Mutating a minibinder against a Clp R domain

The binder covers a patch of loops and neighbouring helices on a Clp R domain-containing protein from a Gemmatimonadaceae bacterium. This surface mixes charged side chains with serine hydroxyls, exposed backbone and a few nonpolar spots.

Target sequence: MSEIHLSERTRNILAMSREESASMQHEYIGTEHILLAFLREKEGVATTVLRNLNVDRDALRDGIMRIVEPSRVPYSIDKERPFTSRAQKVLELAISEAQELGQTSLGPEHLLIGLIAEEKGIAAQVLLNAGLNADAVRAQILEIWS

Starting binder, 87 residues: MSKTVEELARELYEKLDEPGGKKAVLELLEKVDKELFKEALEKAVEKLEGSENVYELRDVLVKVLGEEEGMKRYERLKKKYEEIQAQ

The two are predicted to dock like this:
Amino acid sequence: MSEIHLSERTRNILAMSREESASMQHEYIGTEHILLAFLREKEGVATTVLRNLNVDRDALRDGIMRIVEPSRVPYSIDKERPFTSRAQKVLELAISEAQELGQTSLGPEHLLIGLIAEEKGIAAQVLLNAGLNADAVRAQILEIWS
Amino acid sequence: MSKTVEELARELYEKLDEPGGKKAVLELLEKVDKELFKEALEKAVEKLEGSENVYELRDVLVKVLGEEEGMKRYERLKKKYEEIQAQ
């Protein structure tokens, strides 16, 4: 029954995901906004994983933007923006992954696995189409930590 | 040759039931008779109650039904989805 806390980097990614949603006038924070925020990270284990797997971060961003459009209907920055059920599932899967790896802190590397493992949302579609899979990412994380 | 309302409604439902389907639906709107599209959309939306993709419906409903009527319909669908999520 160990508790997982969010790392500072993960908290910043989630805060930035709200910014991504707000810039698009969306009423929600979806998996696409989390992935867009994640791609703003330039350092750390998760960034190294993408580099080692030869995944171009600009290509991932382009993949999202081919699917996602800003809303033409304004939504005030002051209003609440709930995480979608798929975005909530990403977080649950990331927590489960960190627990299975014996971690006490949820980092962007676990969040990346959660984004892929969710399978159905926009972020998963983009990541899977880029050739990523959870097993390869996990193997890279373990290699980097060793 | 021309699509029936039912055929178009099925196509709209299938696109809107997929994450990111809003873009394809808005593109299709530019290629189909507006009155036929509106009727088909109303049928498709009836089947999307509780859909996880509800937030994508806002722009589609506003574009097709106008701001006042589109937002009224969207808010009803969003409320239903959020009630389901609160269970």

None of these binders has been made or tested; structures and binding outcomes alike are computed. Each step applies mutations to the working design, meaning the best one so far. Target residues are always labelled as such, and all others belong to the binder.

1. G20→D + D59→N. G20, in a loop, grazes target I67 and I122, while D59 in helix 4 hydrogen-bonds to target S71 and the backbone of target R72. The variant is predicted to bind less strongly than the working design and is dropped. No reliable bound arrangement emerges. Asparagine may be a poorer hydrogen-bond acceptor here, or aspartate may crowd the loop.

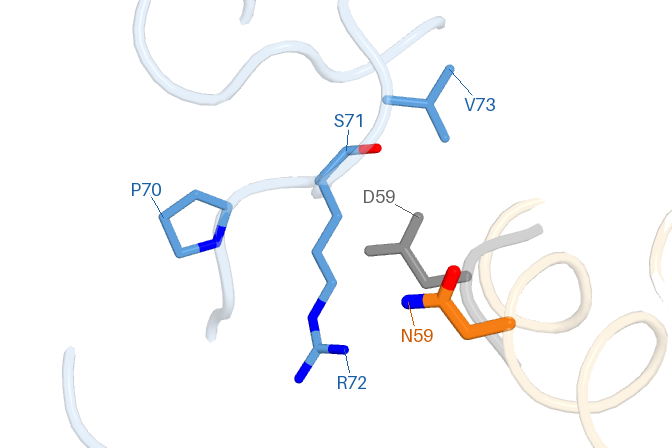
D59→N, with the old side chain in gray, the new one in orange, and target P70, S71, R72 and V73 in blue. Dashes in these pictures mark polar contacts in a single prediction; the text counts only contacts that most of the models share.

2. R58→T + V62→N. In helix 4, R58 forms a salt bridge with target E27 and hydrogen-bonds to target S71 and the backbone of target Q25 and V73. V62 rests against target V73. The prediction is a worse binder, so neither mutation is kept. The variant's placement is uncertain, but threonine is probably too short to replace arginine's network, and asparagine is a poor partner for a valine.

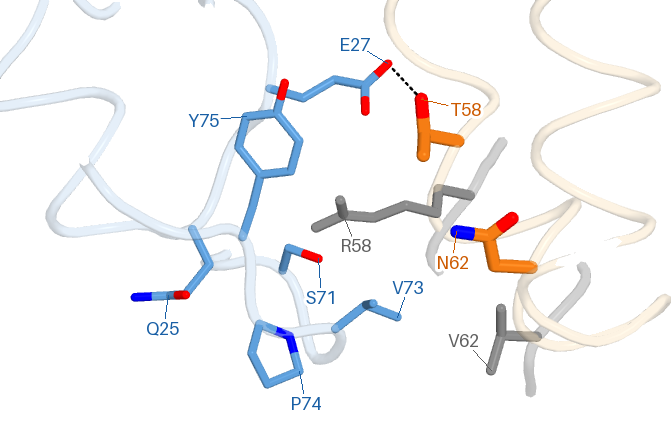
R58→T + V62→N beside target Q25, E27, S71 and V73.

3. L26→F + E39→K + V60→I. L26 in helix 2 brushes target E69; E39 in helix 3 and V60 in helix 4 make no lasting target contact. If you make these mutations, predicted binding stays about level, and the working design is unchanged. F26 and D59 now lie against target R72, D59 gains a hydrogen bond to the backbone of target V73, and K63 no longer holds its like charge near target R72. Attractive new contacts need not add up to a net gain.

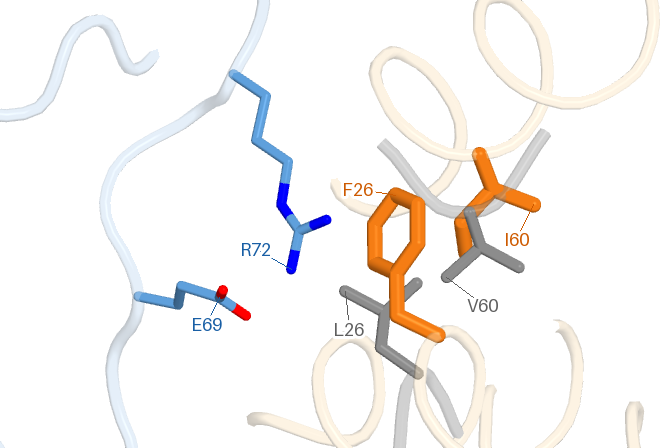
L26→F + V60→I, with target E69 and R72.

4. R10→E + L61→F. Neither R10 in helix 1 nor L61 in helix 4 steadily touches the target. The variant is computed to be a better binder and becomes the working design. The new residues also stay off the target. Elsewhere, E52 gains packing against target T84, and K23 loses a hydrogen bond to the backbone of target R66. These shifts do not clearly explain the gain, which may arise within the binder's fold.

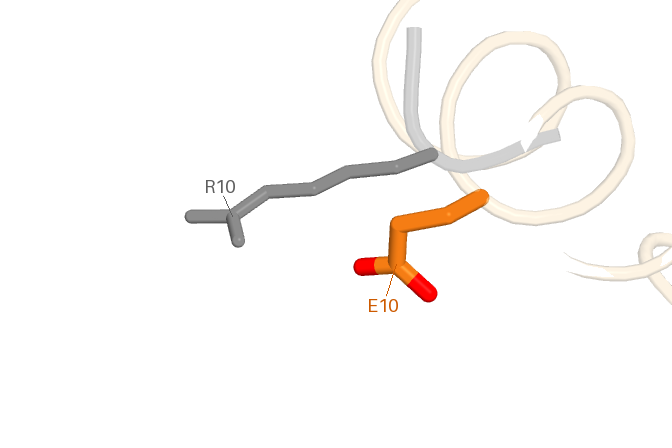
R10→E, with no target residue near enough to draw.

5. E52→F + K78→R. E52 in helix 4 sits against target T84 and S85, hydrogen-bonding to the serine's side chain and backbone. K78 in helix 5 forms a salt bridge with target E27. With this pair, the modelled binder appears to hold the target less tightly, and the variant is set aside. Its contacts cannot be assigned with confidence. Arginine preserves the charge whereas phenylalanine cannot make glutamate's hydrogen bonds, but either mutation could contribute.

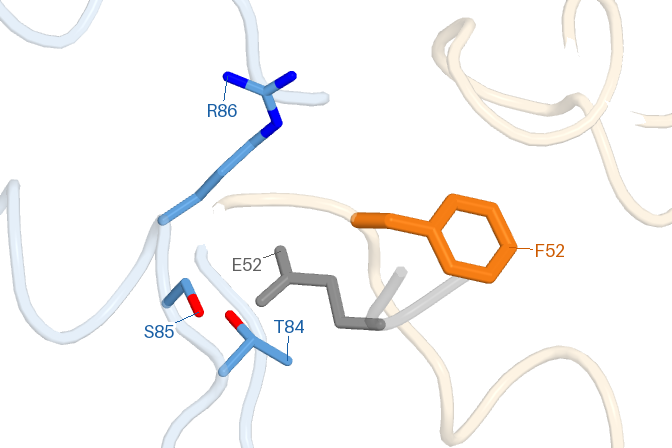
E52→F beside target T84, S85 and R86.

6. D17→E + K63→E + E82→L. K63 in helix 4 puts a positive charge near target R72; D17 in helix 1 and E82 in helix 5 have no steady target partner. Given these mutations, the variant is expected to surpass the working design in binding, and all three are carried forward. E63 forms a salt bridge with target R72, and D59 settles against the same arginine, while E17 and L82 remain out of contact. Turning repulsion into attraction is a plausible reason, though it is not tested alone.

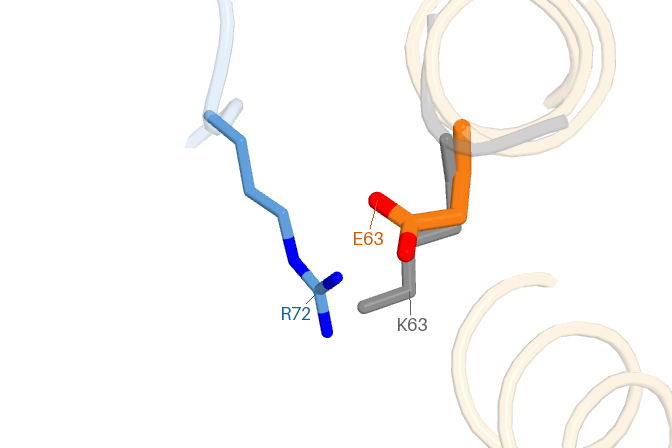
K63→E beside target R72.

7. E52→R + R58→W. E52 hydrogen-bonds to target S85 and pairs with the charge of target R86, while R58 links target Q25, E27, S71 and V73. The variant is predicted to bind far less strongly and is discarded. It has no dependable docked position. Arginine at 52 would probably repel target R86, and tryptophan at 58 lacks both the charge and the multiple hydrogen-bond donors of arginine.

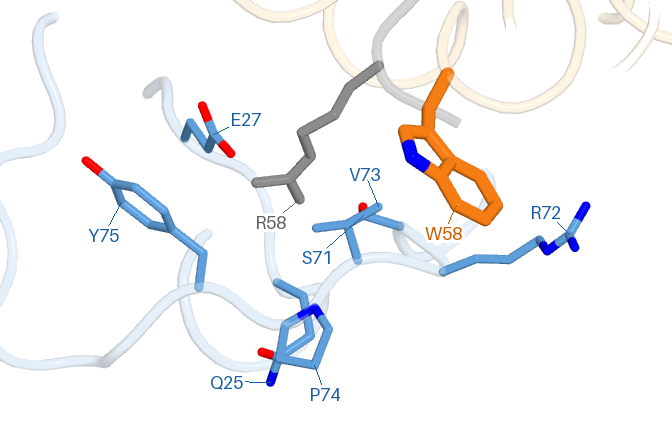
R58→W among target Q25, E27, S71, V73 and Y75.

8. L26→D + Y55→E + K78→E. L26 just reaches target R72, Y55 in helix 4 lies against target E27 and Y28, and K78 forms its salt bridge with target E27. The forecast is a much worse binder, so the working design stands. The model cannot place the variant securely. Two new acids near target E27 probably repel it, at the further cost of an aromatic surface and a salt bridge.

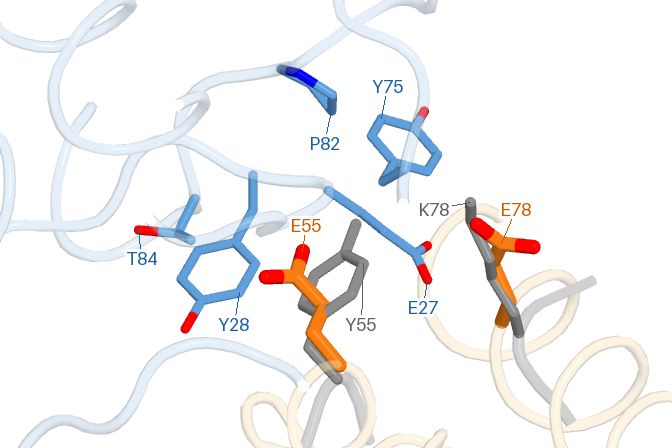
Y55→E + K78→E, overlaid on the earlier design's pose, with target E27, Y28 and T84.

9. E52→K + Y55→L. E52 engages target T84, S85 and R86, and Y55 covers target E27 and Y28. Make these two mutations and predicted binding falls sharply; neither is retained. There is no trustworthy complex to inspect, but lysine would bring a like charge to target R86, and leucine may not reproduce the broad contact of a tyrosine ring.

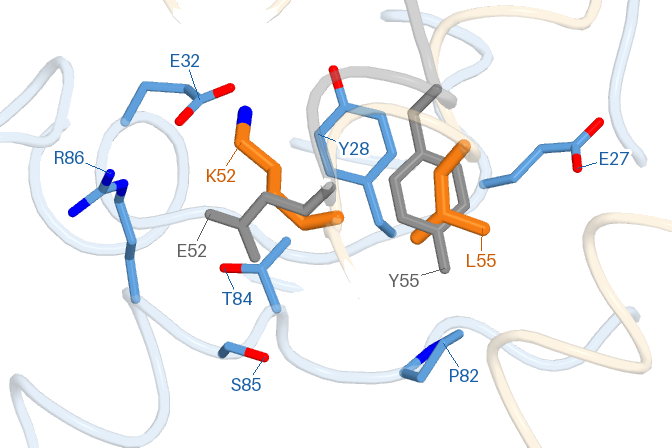
E52→K + Y55→L with target E27, Y28, T84, S85 and R86.

10. P19→Y + D59→N + Y74→H. Loop residue P19 nestles against target I122 and Q125, D59 holds target S71 and R72, and Y74 in helix 5 hydrogen-bonds to target E27. The variant is computed to be a far worse binder and is dropped. Its binding mode is unresolved. D59→N also features in step 1, hinting that aspartate matters, although a bulkier loop or histidine's shorter reach could also be responsible.

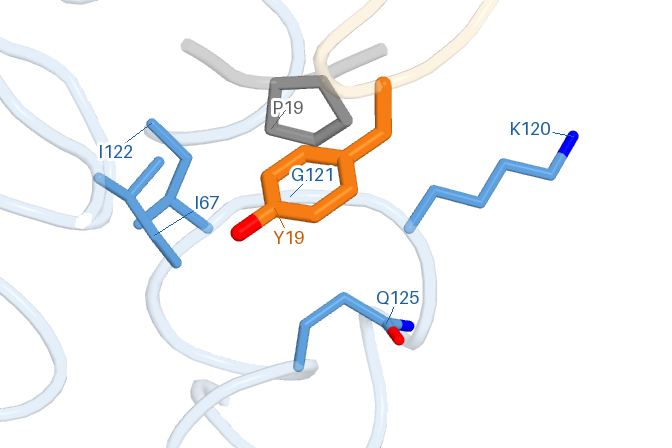
P19→Y near target I67, K120, I122 and Q125.

11. L26→F + L65→K + M71→L. L26 lightly contacts target R72, M71 in helix 5 skims target V73, and L65 in helix 4 has no stable contact. With these mutations, the binder is modelled to hold the target more tightly, and it becomes the working design. F26 packs against target R72, L71 still only skims target V73, and K65 stays clear. K23 and R58 gain hydrogen bonds to the backbone of target R66 and P74, respectively, while E63 loses its salt bridge. An aromatic ring suits arginine's flat, charged group, but F26 brings no net gain in step 3, so its context or the other mutations probably matter.

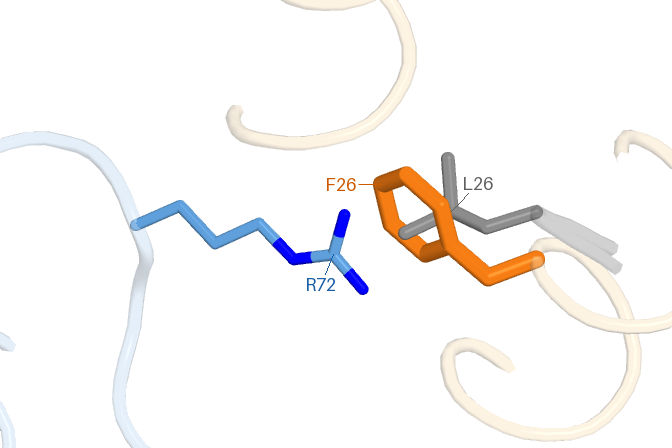
L26→F beside target R72.

12. E56→S + R58→E + Q85→L. E56 in helix 4 grazes target Y28, and Q85 in helix 5 grazes target S85. R58 keeps its network around target E27, now extending to target P74 and Y75. The variant is expected to fall far short of the working design in binding and is not kept. No convincing fit is found. Glutamate at 58 would face target E27 and could not donate hydrogen bonds to backbone carbonyls, a likely though unisolated cause.

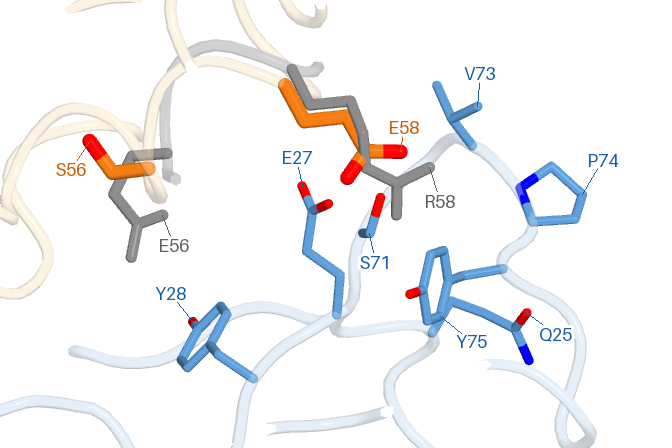
E56→S + R58→E, overlaid on the earlier design's pose, with target Q25, E27, Y28, S71 and V73.

13. P19→R + G20→V + K78→H. P19 rests on target I122 and Q125, G20 brushes target I67 and I122, and K78 pairs with target E27. Binding is predicted to be much weaker, so the working design stays. The new contacts are unknown. Proline and glycine both shape loops, so replacing them may distort this one, and the mostly uncharged histidine is unlikely to maintain lysine's salt bridge.

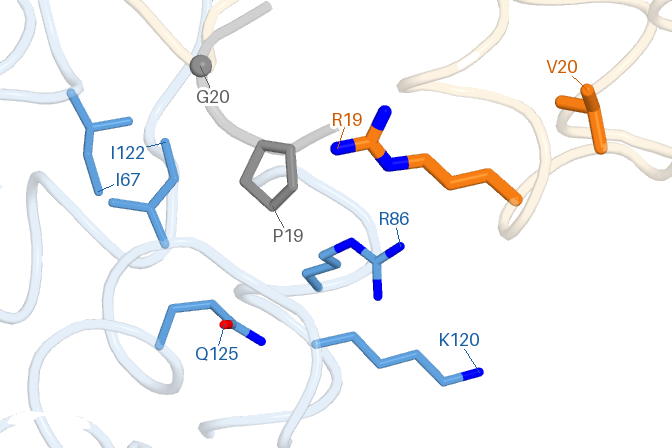
P19→R + G20→V, overlaid on the earlier design's pose, with target I67, I122 and Q125.

14. K23→V + F26→Y. In helix 2, K23 hydrogen-bonds to the backbone of target R66 and lies along target E69, while F26 meets target R72. The computed verdict is a worse binder, and the pair is dropped. V23 still touches target E69 and Y26 still meets target R72, but the hydrogen bond is gone. Losing lysine's reach and its charge near a glutamate may be the cost, though tyrosine's added hydroxyl cannot be ruled out.

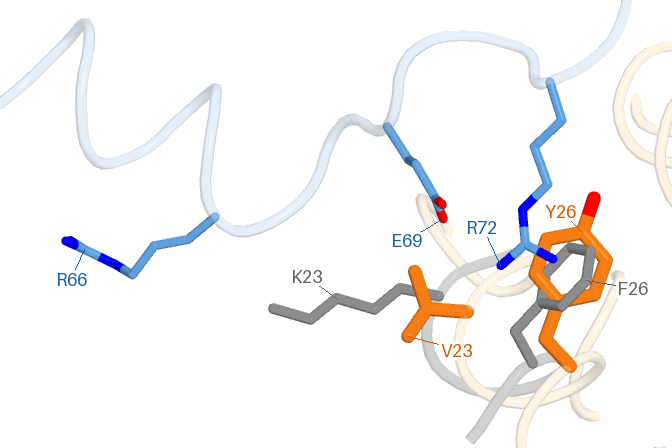
K23→V + F26→Y with target R66, E69 and R72.

15. V45→A + V60→I. V45 in helix 3 and V60 in helix 4 have no consistent target contact. If you make both mutations, predicted binding goes up, and they join the working design. Neither new residue engages the target, but E52 gains packing against target S85, and R58 against target E27. Changes within the binder may seat helix 4 better.

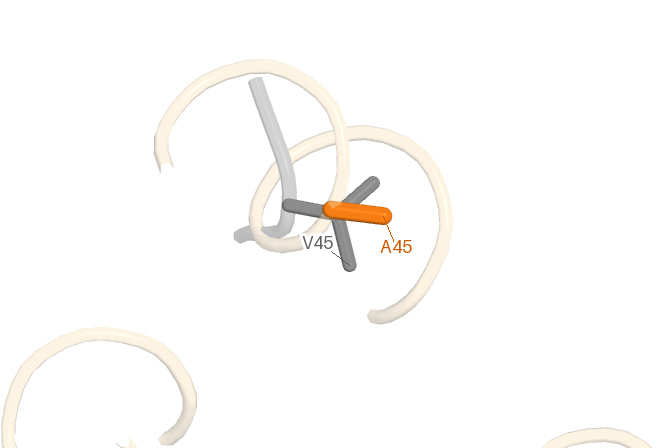
V45→A, with no target residue near enough to draw.

16. L28→I + L36→K + E39→K. L28 in helix 2, like L36 and E39 in helix 3, makes no steady contact with the target. The variant is modelled as a better binder and is carried forward. The replacements also lie outside the interface. Y81 and Q85 gain hydrogen bonds to target S85, while E52 trades its packing and side-chain bond to that serine for a bond to the backbone of target R86. P19 loses its packing with target I122. The effect seems indirect, and the contacts do not single out a cause.

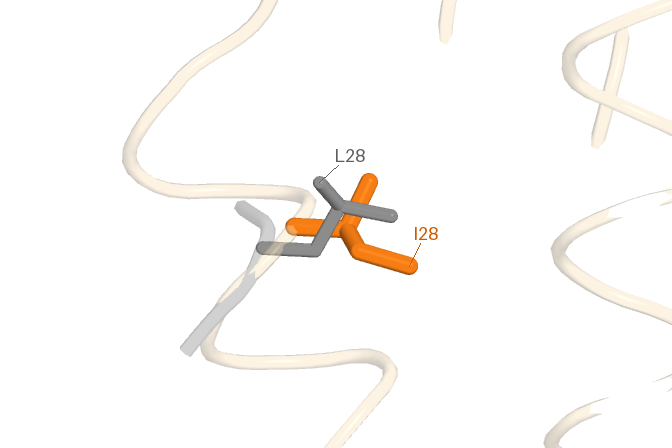
L28→I, with no target residue near enough to draw.

17. E52→A + Y74→S + E75→Q. E52 hydrogen-bonds to the backbone of target S85 and R86. In helix 5, Y74 bonds to target E27, and E75 places a like charge near it. With these mutations, the binder is predicted to hold the target far less tightly, and they are discarded. The bound geometry is unclear. Any relief from neutralizing E75 is probably outweighed by shortening two hydrogen-bonding side chains.

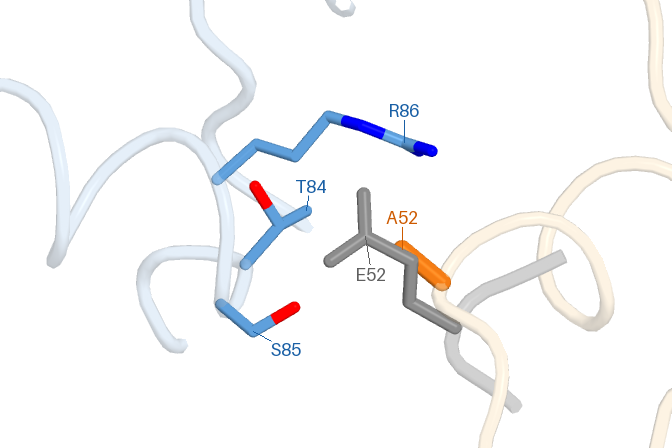
E52→A beside target T84, S85 and R86.

18. E52→Q + D59→T + E63→F. E52 bonds to the backbone of target S85 and R86, and D59 to target S71 and the backbone of target R72, an arginine that E63 now only brushes. The variant is expected to fall well short of the working design in binding and is dropped. It cannot be positioned reliably. All three mutations remove a carboxylate near a target arginine, which probably weakens both charge attraction and hydrogen bonding.

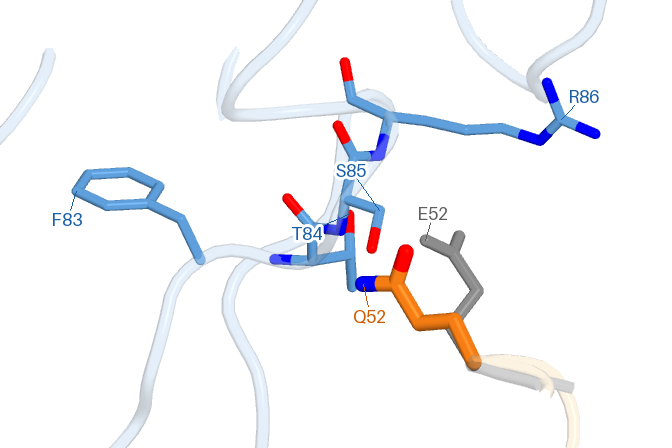
E52→Q, overlaid on the earlier design's pose, with target F83, T84, S85 and R86.

The best design overall comes from step 16 and carries the mutations of steps 4, 6, 11, 15 and 16. It is predicted to bind far better than the starting binder, with a confidently modelled interface.

Final binder: MSKTVEELAEELYEKLEEPGGKKAVFEILEKVDKEKFKKALEKAAEKLEGSENVYELRDIFVEVKGEEEGLKRYERLKKKYLEIQAQ

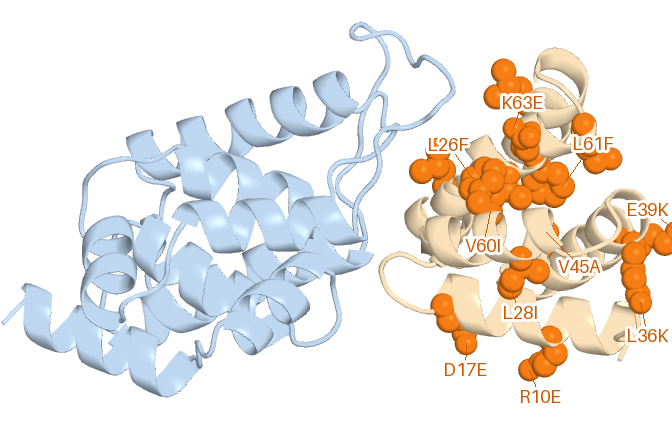
The final complex, with the target in pale blue, the binder in pale orange, and side chains that differ from the start as orange spheres.

The predictions favor an interface centred on helix 4. They prefer arginine at 58, to pair with target E27 and bond to nearby loop backbone; glutamate at 52, for target S85 and R86; and aspartate at 59, for target S71 and R72. An aromatic ring at 55 covers target E27 and Y28, and nonpolar side chains at 62 and 71 meet target V73. From helix 5, tyrosine at 74 and lysine at 78 offer target E27 a hydrogen-bond donor and a positive charge, while polar Y81 and Q85 reach target S85.

Around the rim, the favored design keeps P19 and G20 in the loop, lysine at 23 beside target E69, and phenylalanine at 26 against target R72, with no positive charge at 63. Since every step combines mutations, these individual preferences are inferences.

The predictions argue against new acids facing target E27, positive charges facing target R86, and shortening or neutralizing the central hydrogen-bonding residues. Every predicted gain leaves that centre intact and changes the rim or positions away from the target.